# Mutational series of a minibinder against a PemK family protein

Target, a bacterial PemK family transcriptional regulator: MRLGEVWWANLPPPIGRRPVLLLSRDAAYQVRTSITVSVITRTIRHIPVEVPLGVEDGMPEKCVVNLDDIMTIPKSLLNERITTLPHAKMDLVAKAISFALDLER

Starting minibinder, 89 residues: SRRAFAIALMALIFKMLLNPEGADGTGISAKDRAALLAWMEKNGFKVSRAASGKEKFRVNLRKLRRRAARASSEERERLKAIIRRAEAQ

Here is the predicted structure of the unmutated complex.
Amino acid sequence: MRLGEVWWANLPPPIGRRPVLLLSRDAAYQVRTSITVSVITRTIRHIPVEVPLGVEDGMPEKCVVNLDDIMTIPKSLLNERITTLPHAKMDLVAKAISFALDLER
Amino acid sequence: SRRAFAIALMALIFKMLLNPEGADGTGISAKDRAALLAWMEKNGFKVSRAASGKEKFRVNLRKLRRRAARASSEERERLKAIIRRAEAQ
Repeated sequence: MRLGEVWWANLPPPIGRRPVLLLSRDAAYQVRTSITVSVITRTIRHIPVEVPLGVEDGMPEKCVVNLDDIMTIPKSLLNERITTLPHAKMDLVAKAISFALDLER
Repeated sequence: SRRAFAIALMALIFKMLLNPEGADGTGISAKDRAALLAWMEKNGFKVSRAASGKEKFRVNLRKLRRRAARASSEERERLKAIIRRAEAQ
């Protein structure tokens, strides 16, 4: 598990089984029981806090990561890695977080 | 200003979110972390403790921005003290 990986996660109801983007630092995955993630959804609203993902990124279909929706989960809820996002997409993720927090870049 | 305060508070809470199990390089004491979590809970953010004693949160970042901007004068002064202590680390 590393920062920028996308995993299937069994999130509690009502969310259920969803892809999540790992946001914790690489060191956290070896020593922590909980990690920070953002949820990926097929509901695309075309807003600045969404980063589009697709087959070119290794996703099974078109979707978005929503950087407004951040949560901590136990590592035990992760079951299968889907892909690792390229640096260019992670740059977009960083920009979306900055927009959501109203931070200067 | 109120805007500068809101931005600083959001950044500190987001730093805490990225380090959910403790003060790993955050500069936030256990007492100050508890105060931040209490403020988040009062403002409707989901905070819970797992059987292991670790806190779990779920945060909408736009909501966090709005609630930080609307903090009362008393809340703002308490939270500013926490921010100053964390920034001094």

The site combined an exposed strand edge around target Ile70 and Thr72 with a hydrophobic patch that included Ile97 and Leu101. Target Asp68, Asp69 and Asp102 supplied negative charge, while Arg32, Thr33 and Ser34 formed a polar flank. The starting binder paired its second strand with the exposed edge and reached the surroundings with helices 1 and 3 and a loop.

All structures and binding effects were computed, not measured. Each design was made from the parent, meaning the best design up to that point, and compared with it.

## 1. P20K

Binder Pro20, in the loop after helix 1, rested against target Thr72. Replacing it with lysine was predicted to diminish binding sharply. No reliable pose emerged, so the lysine's contacts were unknown. Proline restricts the backbone, and its rigidity may have held this loop in a shape suited to the target.

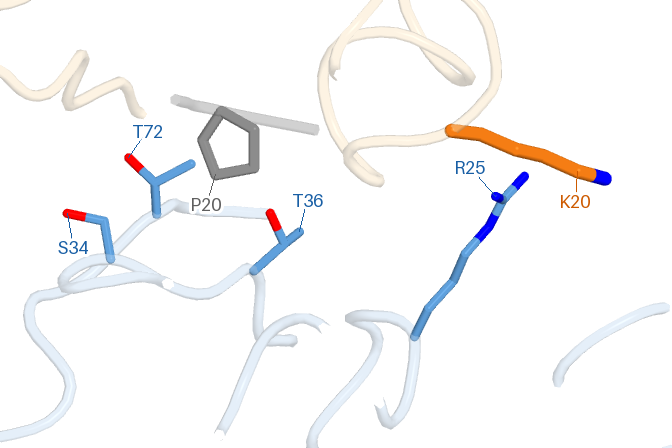
P20K laid onto the parent's pose, with the old side chain gray, the new one orange and target Arg25, Ser34, Thr36 and Thr72 blue. Throughout, dashed lines are the polar contacts of just the one model drawn; some don't hold up in repeat predictions, and the text doesn't count them.

## 2. D24G

This mutation removed the side chain of binder Asp24, a loop residue that formed a salt bridge with target Arg32. Predicted affinity was much lower, and the complex could not be modelled with confidence. Both the lost charge pairing and the flexibility of glycine could have contributed.

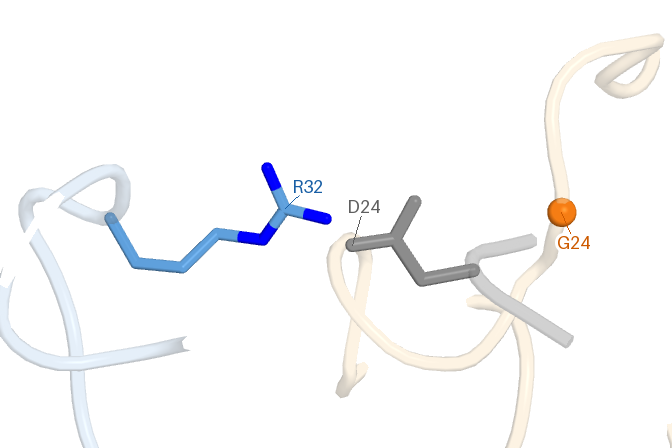
D24G superimposed on the parent's pose, beside target Arg32.

## 3. R62K

In helix 3, binder Arg62 lay against target Asp68 and formed a salt bridge with it. Lysine was computed to be strongly unfavorable, leaving the binder's placement uncertain. Positive charge alone was apparently insufficient. Arginine's flat guanidinium group offers packing surface and a hydrogen-bond geometry that lysine cannot reproduce.

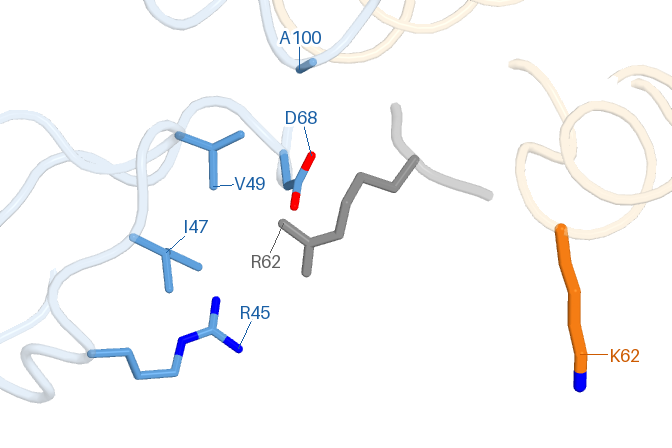
R62K on the parent's pose, with target Arg45, Ile47, Val49, Asp68 and Ala100.

## 4. L17H and V59L

Binder Leu17, in helix 1, hydrogen-bonded through its backbone to target Thr36, while binder Val59, in strand 2, paired with the backbone of target Ile70. Together, histidine and leucine were predicted to diminish binding greatly, and no dependable pose resulted. Side chains can influence backbone contacts: histidine adds polarity, and leucine favors strands less than valine does. Either mutation could have been responsible.

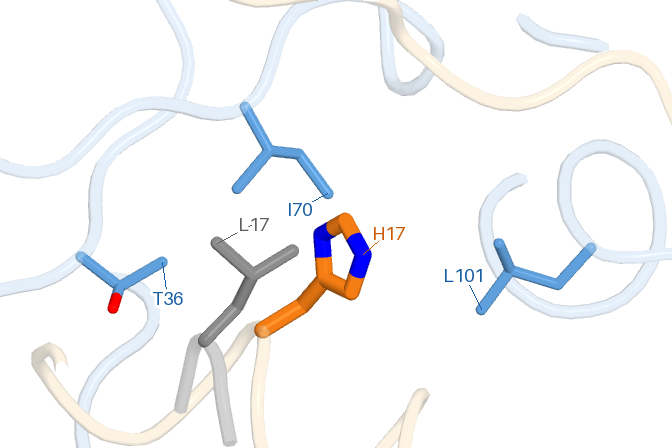
L17H with target Thr36, Ile70 and Leu101.

## 5. L17V and R62F

Valine replaced binder Leu17, whose backbone bonded to target Thr36, and phenylalanine replaced binder Arg62, the partner of target Asp68. Predicted affinity was lower. The model was too uncertain to assign new contacts. Phenylalanine cannot form a salt bridge and valine suits helices less than leucine, but their effects could not be separated.

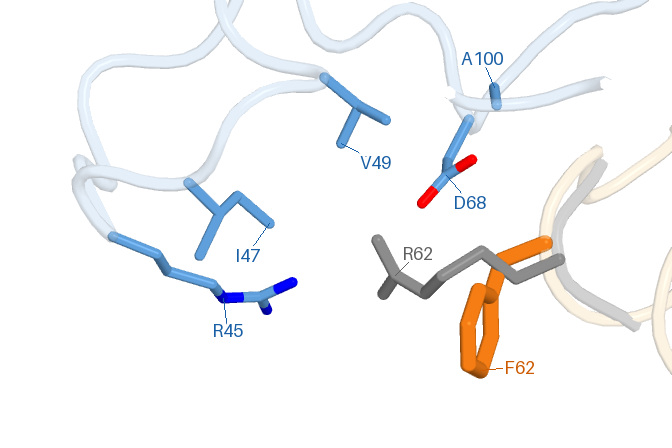
R62F with target Arg45, Ile47, Val49, Asp68 and Ala100.

## 6. V59Y

Binder Val59, the strand partner of target Ile70, was mutated alone to tyrosine. The change was computed to be highly unfavorable, with no trustworthy bound arrangement. A large aromatic ring may have been hard to accommodate where the two backbones met, whereas valine is compact and readily adopts a strand conformation.

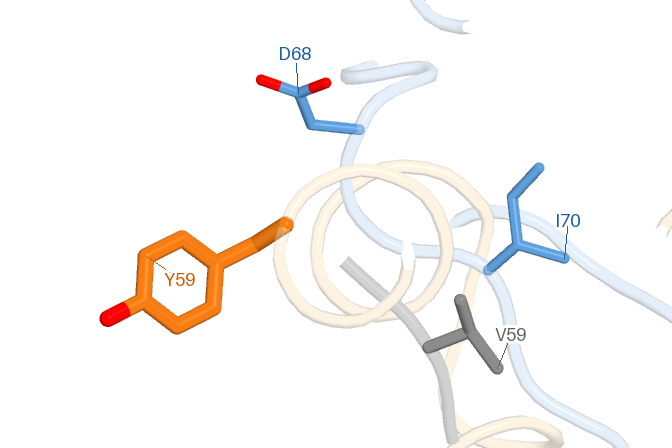
V59Y overlaid on the parent's pose, near target Asp68 and Ile70.

## 7. L17K and K54G

Binder Leu17, bonded through its backbone to target Thr36, became lysine. Binder Lys54, which only grazed target Thr33 and Ser34 from strand 2, became glycine. Predicted affinity was far lower, and the pose was unresolved. A charge near the hydrophobic patch or a strand loosened by glycine might have accounted for this.

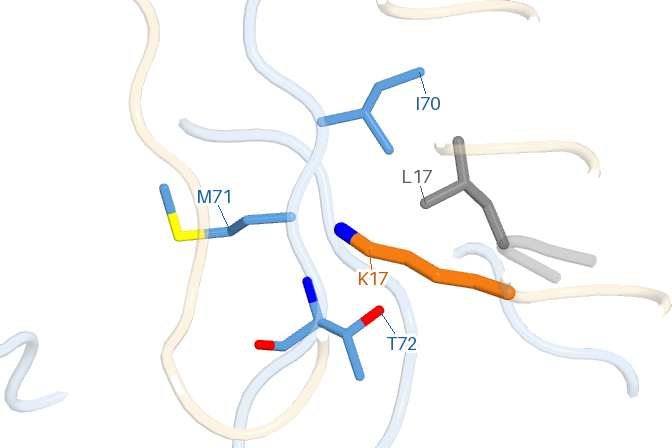
L17K with target Ile70, Met71 and Thr72.

## 8. F57E

Binder Phe57, in strand 2, packed against target Thr72 and hydrogen-bonded to it through the backbone. Glutamate here was predicted to diminish binding severely. Its contacts could not be established, but a charged residue with modest strand preference may have destabilized the pairing with the target.

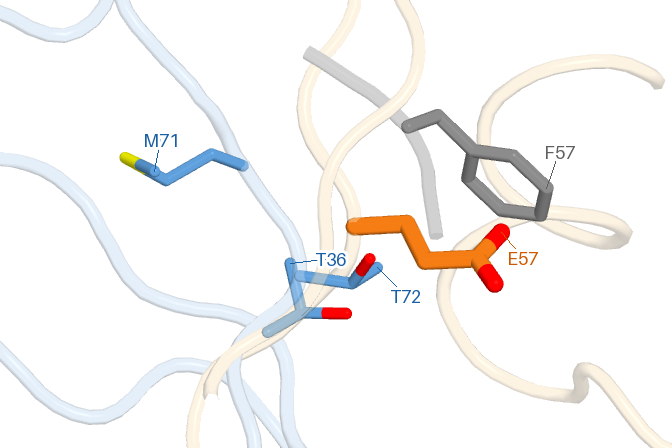
F57E placed on the parent's pose, with target Thr36, Met71 and Thr72.

## 9. I7R

Binder Ile7, in helix 1, made only glancing contact with target Asp102 and Leu103. Arginine was predicted to boost binding substantially. It lay against target Asp102, formed a salt bridge with it and hydrogen-bonded to its backbone. The longer, cationic side chain probably exploited an acidic site that isoleucine could not engage. This design became the parent.

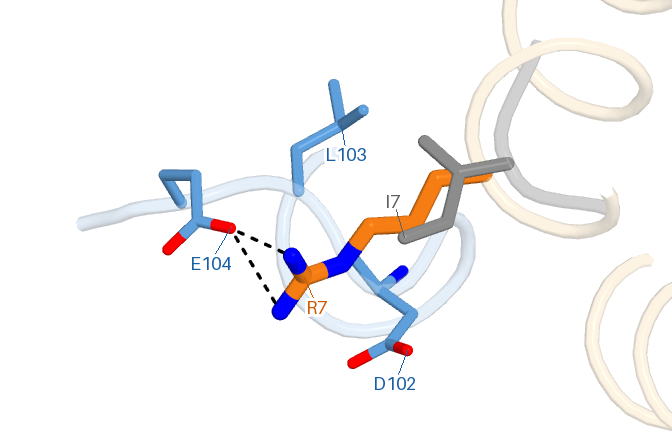
I7R with target Asp102, Leu103 and Glu104.

## 10. R3N and L61R

Binder Arg3, in helix 1, formed a salt bridge with target Asp102. Binder Leu61, in helix 3, bonded to the backbone of target Asp68 and nestled among Asp68, Ile70, Ala100 and Leu101. Mutating them to asparagine and arginine was computed to be very unfavorable, and no credible pose remained. The pair removed a charge partner and probably forced another charge into a largely nonpolar pocket, though neither effect was isolated.

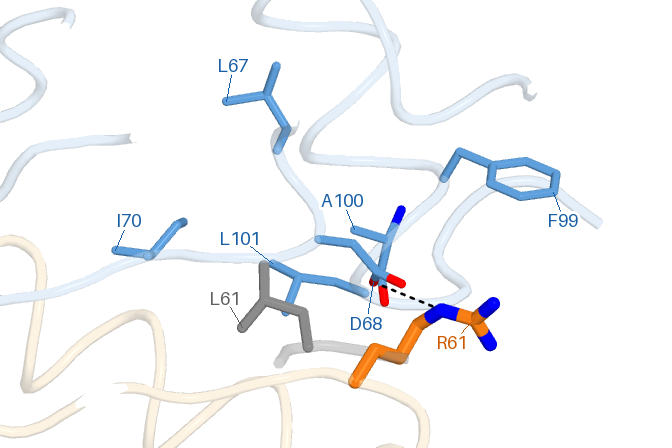
L61R with target Leu67, Asp68, Ile70, Phe99, Ala100 and Leu101.

## 11. K56I

In strand 2, binder Lys56 scarcely reached target Thr72. With isoleucine, predicted affinity was higher. The new side chain packed against target Pro74, and binder Phe14 picked up a contact with target Ile70 that the parent lacked. Isoleucine likely helped by favoring the strand and offering a nonpolar surface to the proline ring. K56I was carried forward with I7R.

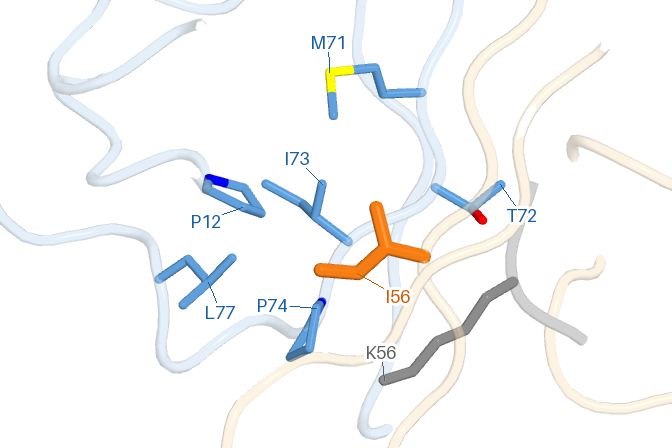
K56I with target Pro12, Met71, Thr72, Ile73, Pro74 and Leu77.

## 12. F45A and F57V

Alanine replaced binder Phe45, a loop residue without persistent target contact. Valine replaced binder Phe57, which packed against and hydrogen-bonded to target Thr72. The combination was computed to be strongly favorable.

Val57 kept the backbone hydrogen bonds but not the packing. Binder Leu17 now touched target Thr72, and binder Arg62 reached target Phe99. A smaller, strand-favoring residue may have let the interface settle more closely, although F45A could have acted through the binder's own fold. Both mutations entered the parent.

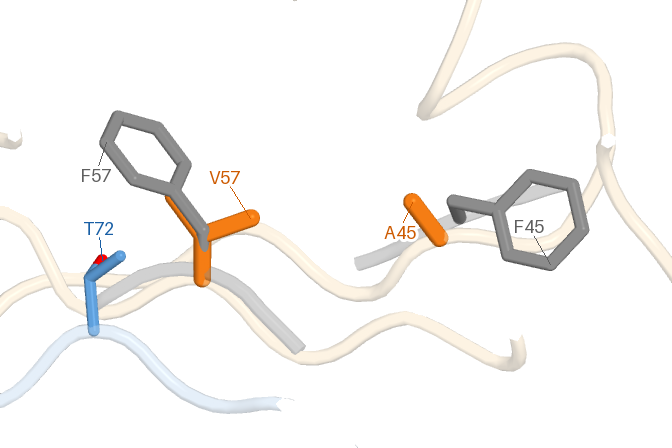
F57V and F45A, shown with target Thr72.

## 13. A23D

Binder Ala23, a loop residue with no lasting target contact, became aspartate. Predicted affinity was essentially unchanged. Asp23 packed against target Arg32 and formed a salt bridge with it, while binder Glu21 lost its packing against target Thr33. The gain and loss may have cancelled, and exposed salt bridges often contribute little. The mutation was not kept.

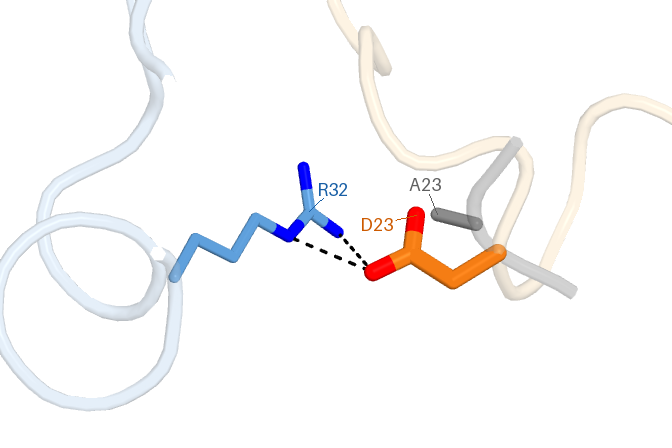
A23D beside target Arg32.

## 14. V57I

Binder Val57 engaged target Thr72 through backbone hydrogen bonds. Isoleucine was computed to be about neutral, so the parent stayed. The same bonds persisted without new packing. Both residues are nonpolar and beta-branched, which suggested that supporting the strand mattered more here than added surface.

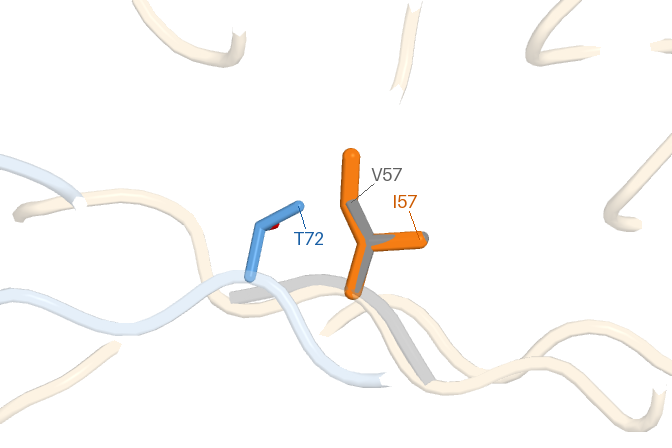
V57I beside target Thr72.

## 15. L61Y

Tyrosine replaced binder Leu61, which sat among target Asp68, Ile70, Ala100 and Leu101. This was predicted to diminish binding markedly.

Tyr61 retained the backbone bond to target Asp68 but no longer touched Ala100. Binder Asn60 and Arg62 lost packing against target Asp68, and Arg62 also left target Val49. Binder Arg7 gained packing against target Asp102, and binder Arg65 gained contact with target Ala100 and a salt bridge to Asp68. These gains apparently did not offset a ring too bulky for the pocket.

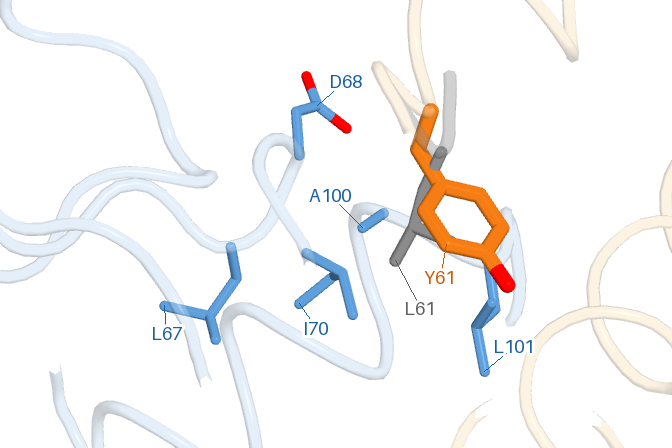
L61Y with target Leu67, Asp68, Ile70, Ala100 and Leu101.

## 16. P20N and V59G

In this parent, binder Pro20 contacted target Ser34, Ile35 and Thr72, and binder Val59 paired with target Ile70. With asparagine and glycine in their places, predicted affinity was lower. Asn20 merely brushed target Arg32, while Gly59 preserved the backbone bond. Lost proline packing was a plausible cause, as was a more flexible strand.

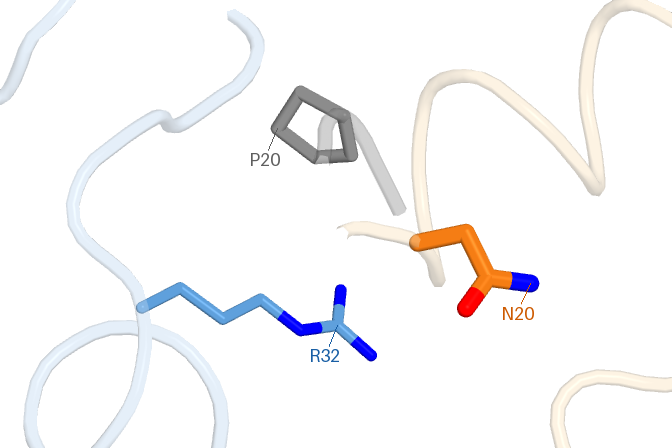
P20N near target Arg32, with the parent laid onto the new pose.

## 17. A50V

Binder Ala50, in strand 1, rested on target Pro74. Valine left predicted affinity about the same. It made only marginal contact with that proline, and binder Glu21 stopped packing against target Thr33. The contacts did not explain why these losses carried no clear cost. The parent was retained.

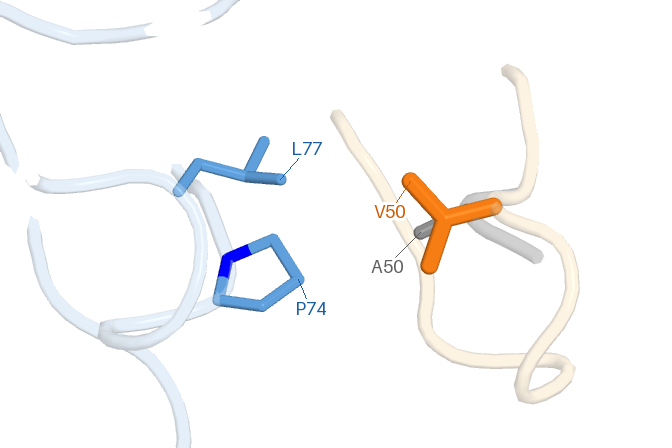
A50V with target Pro74 and Leu77.

## Final design and target preferences

Design 12 was the best overall. It carried I7R, F45A, K56I and F57V, and its predicted affinity was much higher than that of the starting binder, with a confidently modelled interface.

Final sequence: SRRAFARALMALIFKMLLNPEGADGTGISAKDRAALLAWMEKNGAKVSRAASGKEIVRVNLRKLRRRAARASSEERERLKAIIRRAEAQ

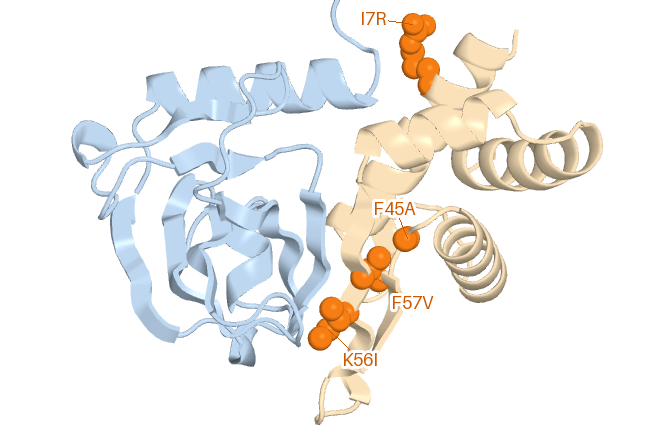
The final complex, with the target pale blue, the binder pale orange and side chains that differ from the start as orange spheres.

The predictions favored a binder strand paired with target Ile70 and Thr72 and built from nonpolar, beta-branched residues: isoleucine at binder position 56, against target Pro12 and Pro74, valine or isoleucine at 57, and valine at 59. Beside it, binder Leu61 fitted among target Ile70, Ala100 and Leu101. Binder Met10, Phe14 and Leu18 added hydrophobic packing but were never varied, and Leu17 was changed only alongside other mutations.

Around this core, the models favored arginine at binder positions 7 and 62, facing target Asp102 and Asp68, with binder Arg3 and Arg58 also meeting acidic partners. At the polar flank, where binder Glu21 hydrogen-bonded to target Thr33 and Ser34, they favored keeping binder Pro20 and Asp24, although the latter's salt bridge was not seen in the final interface.

The predictions argued against tyrosine at binder positions 59 and 61, glutamate at 57, glycine at 24, and lysine at 20 or 62.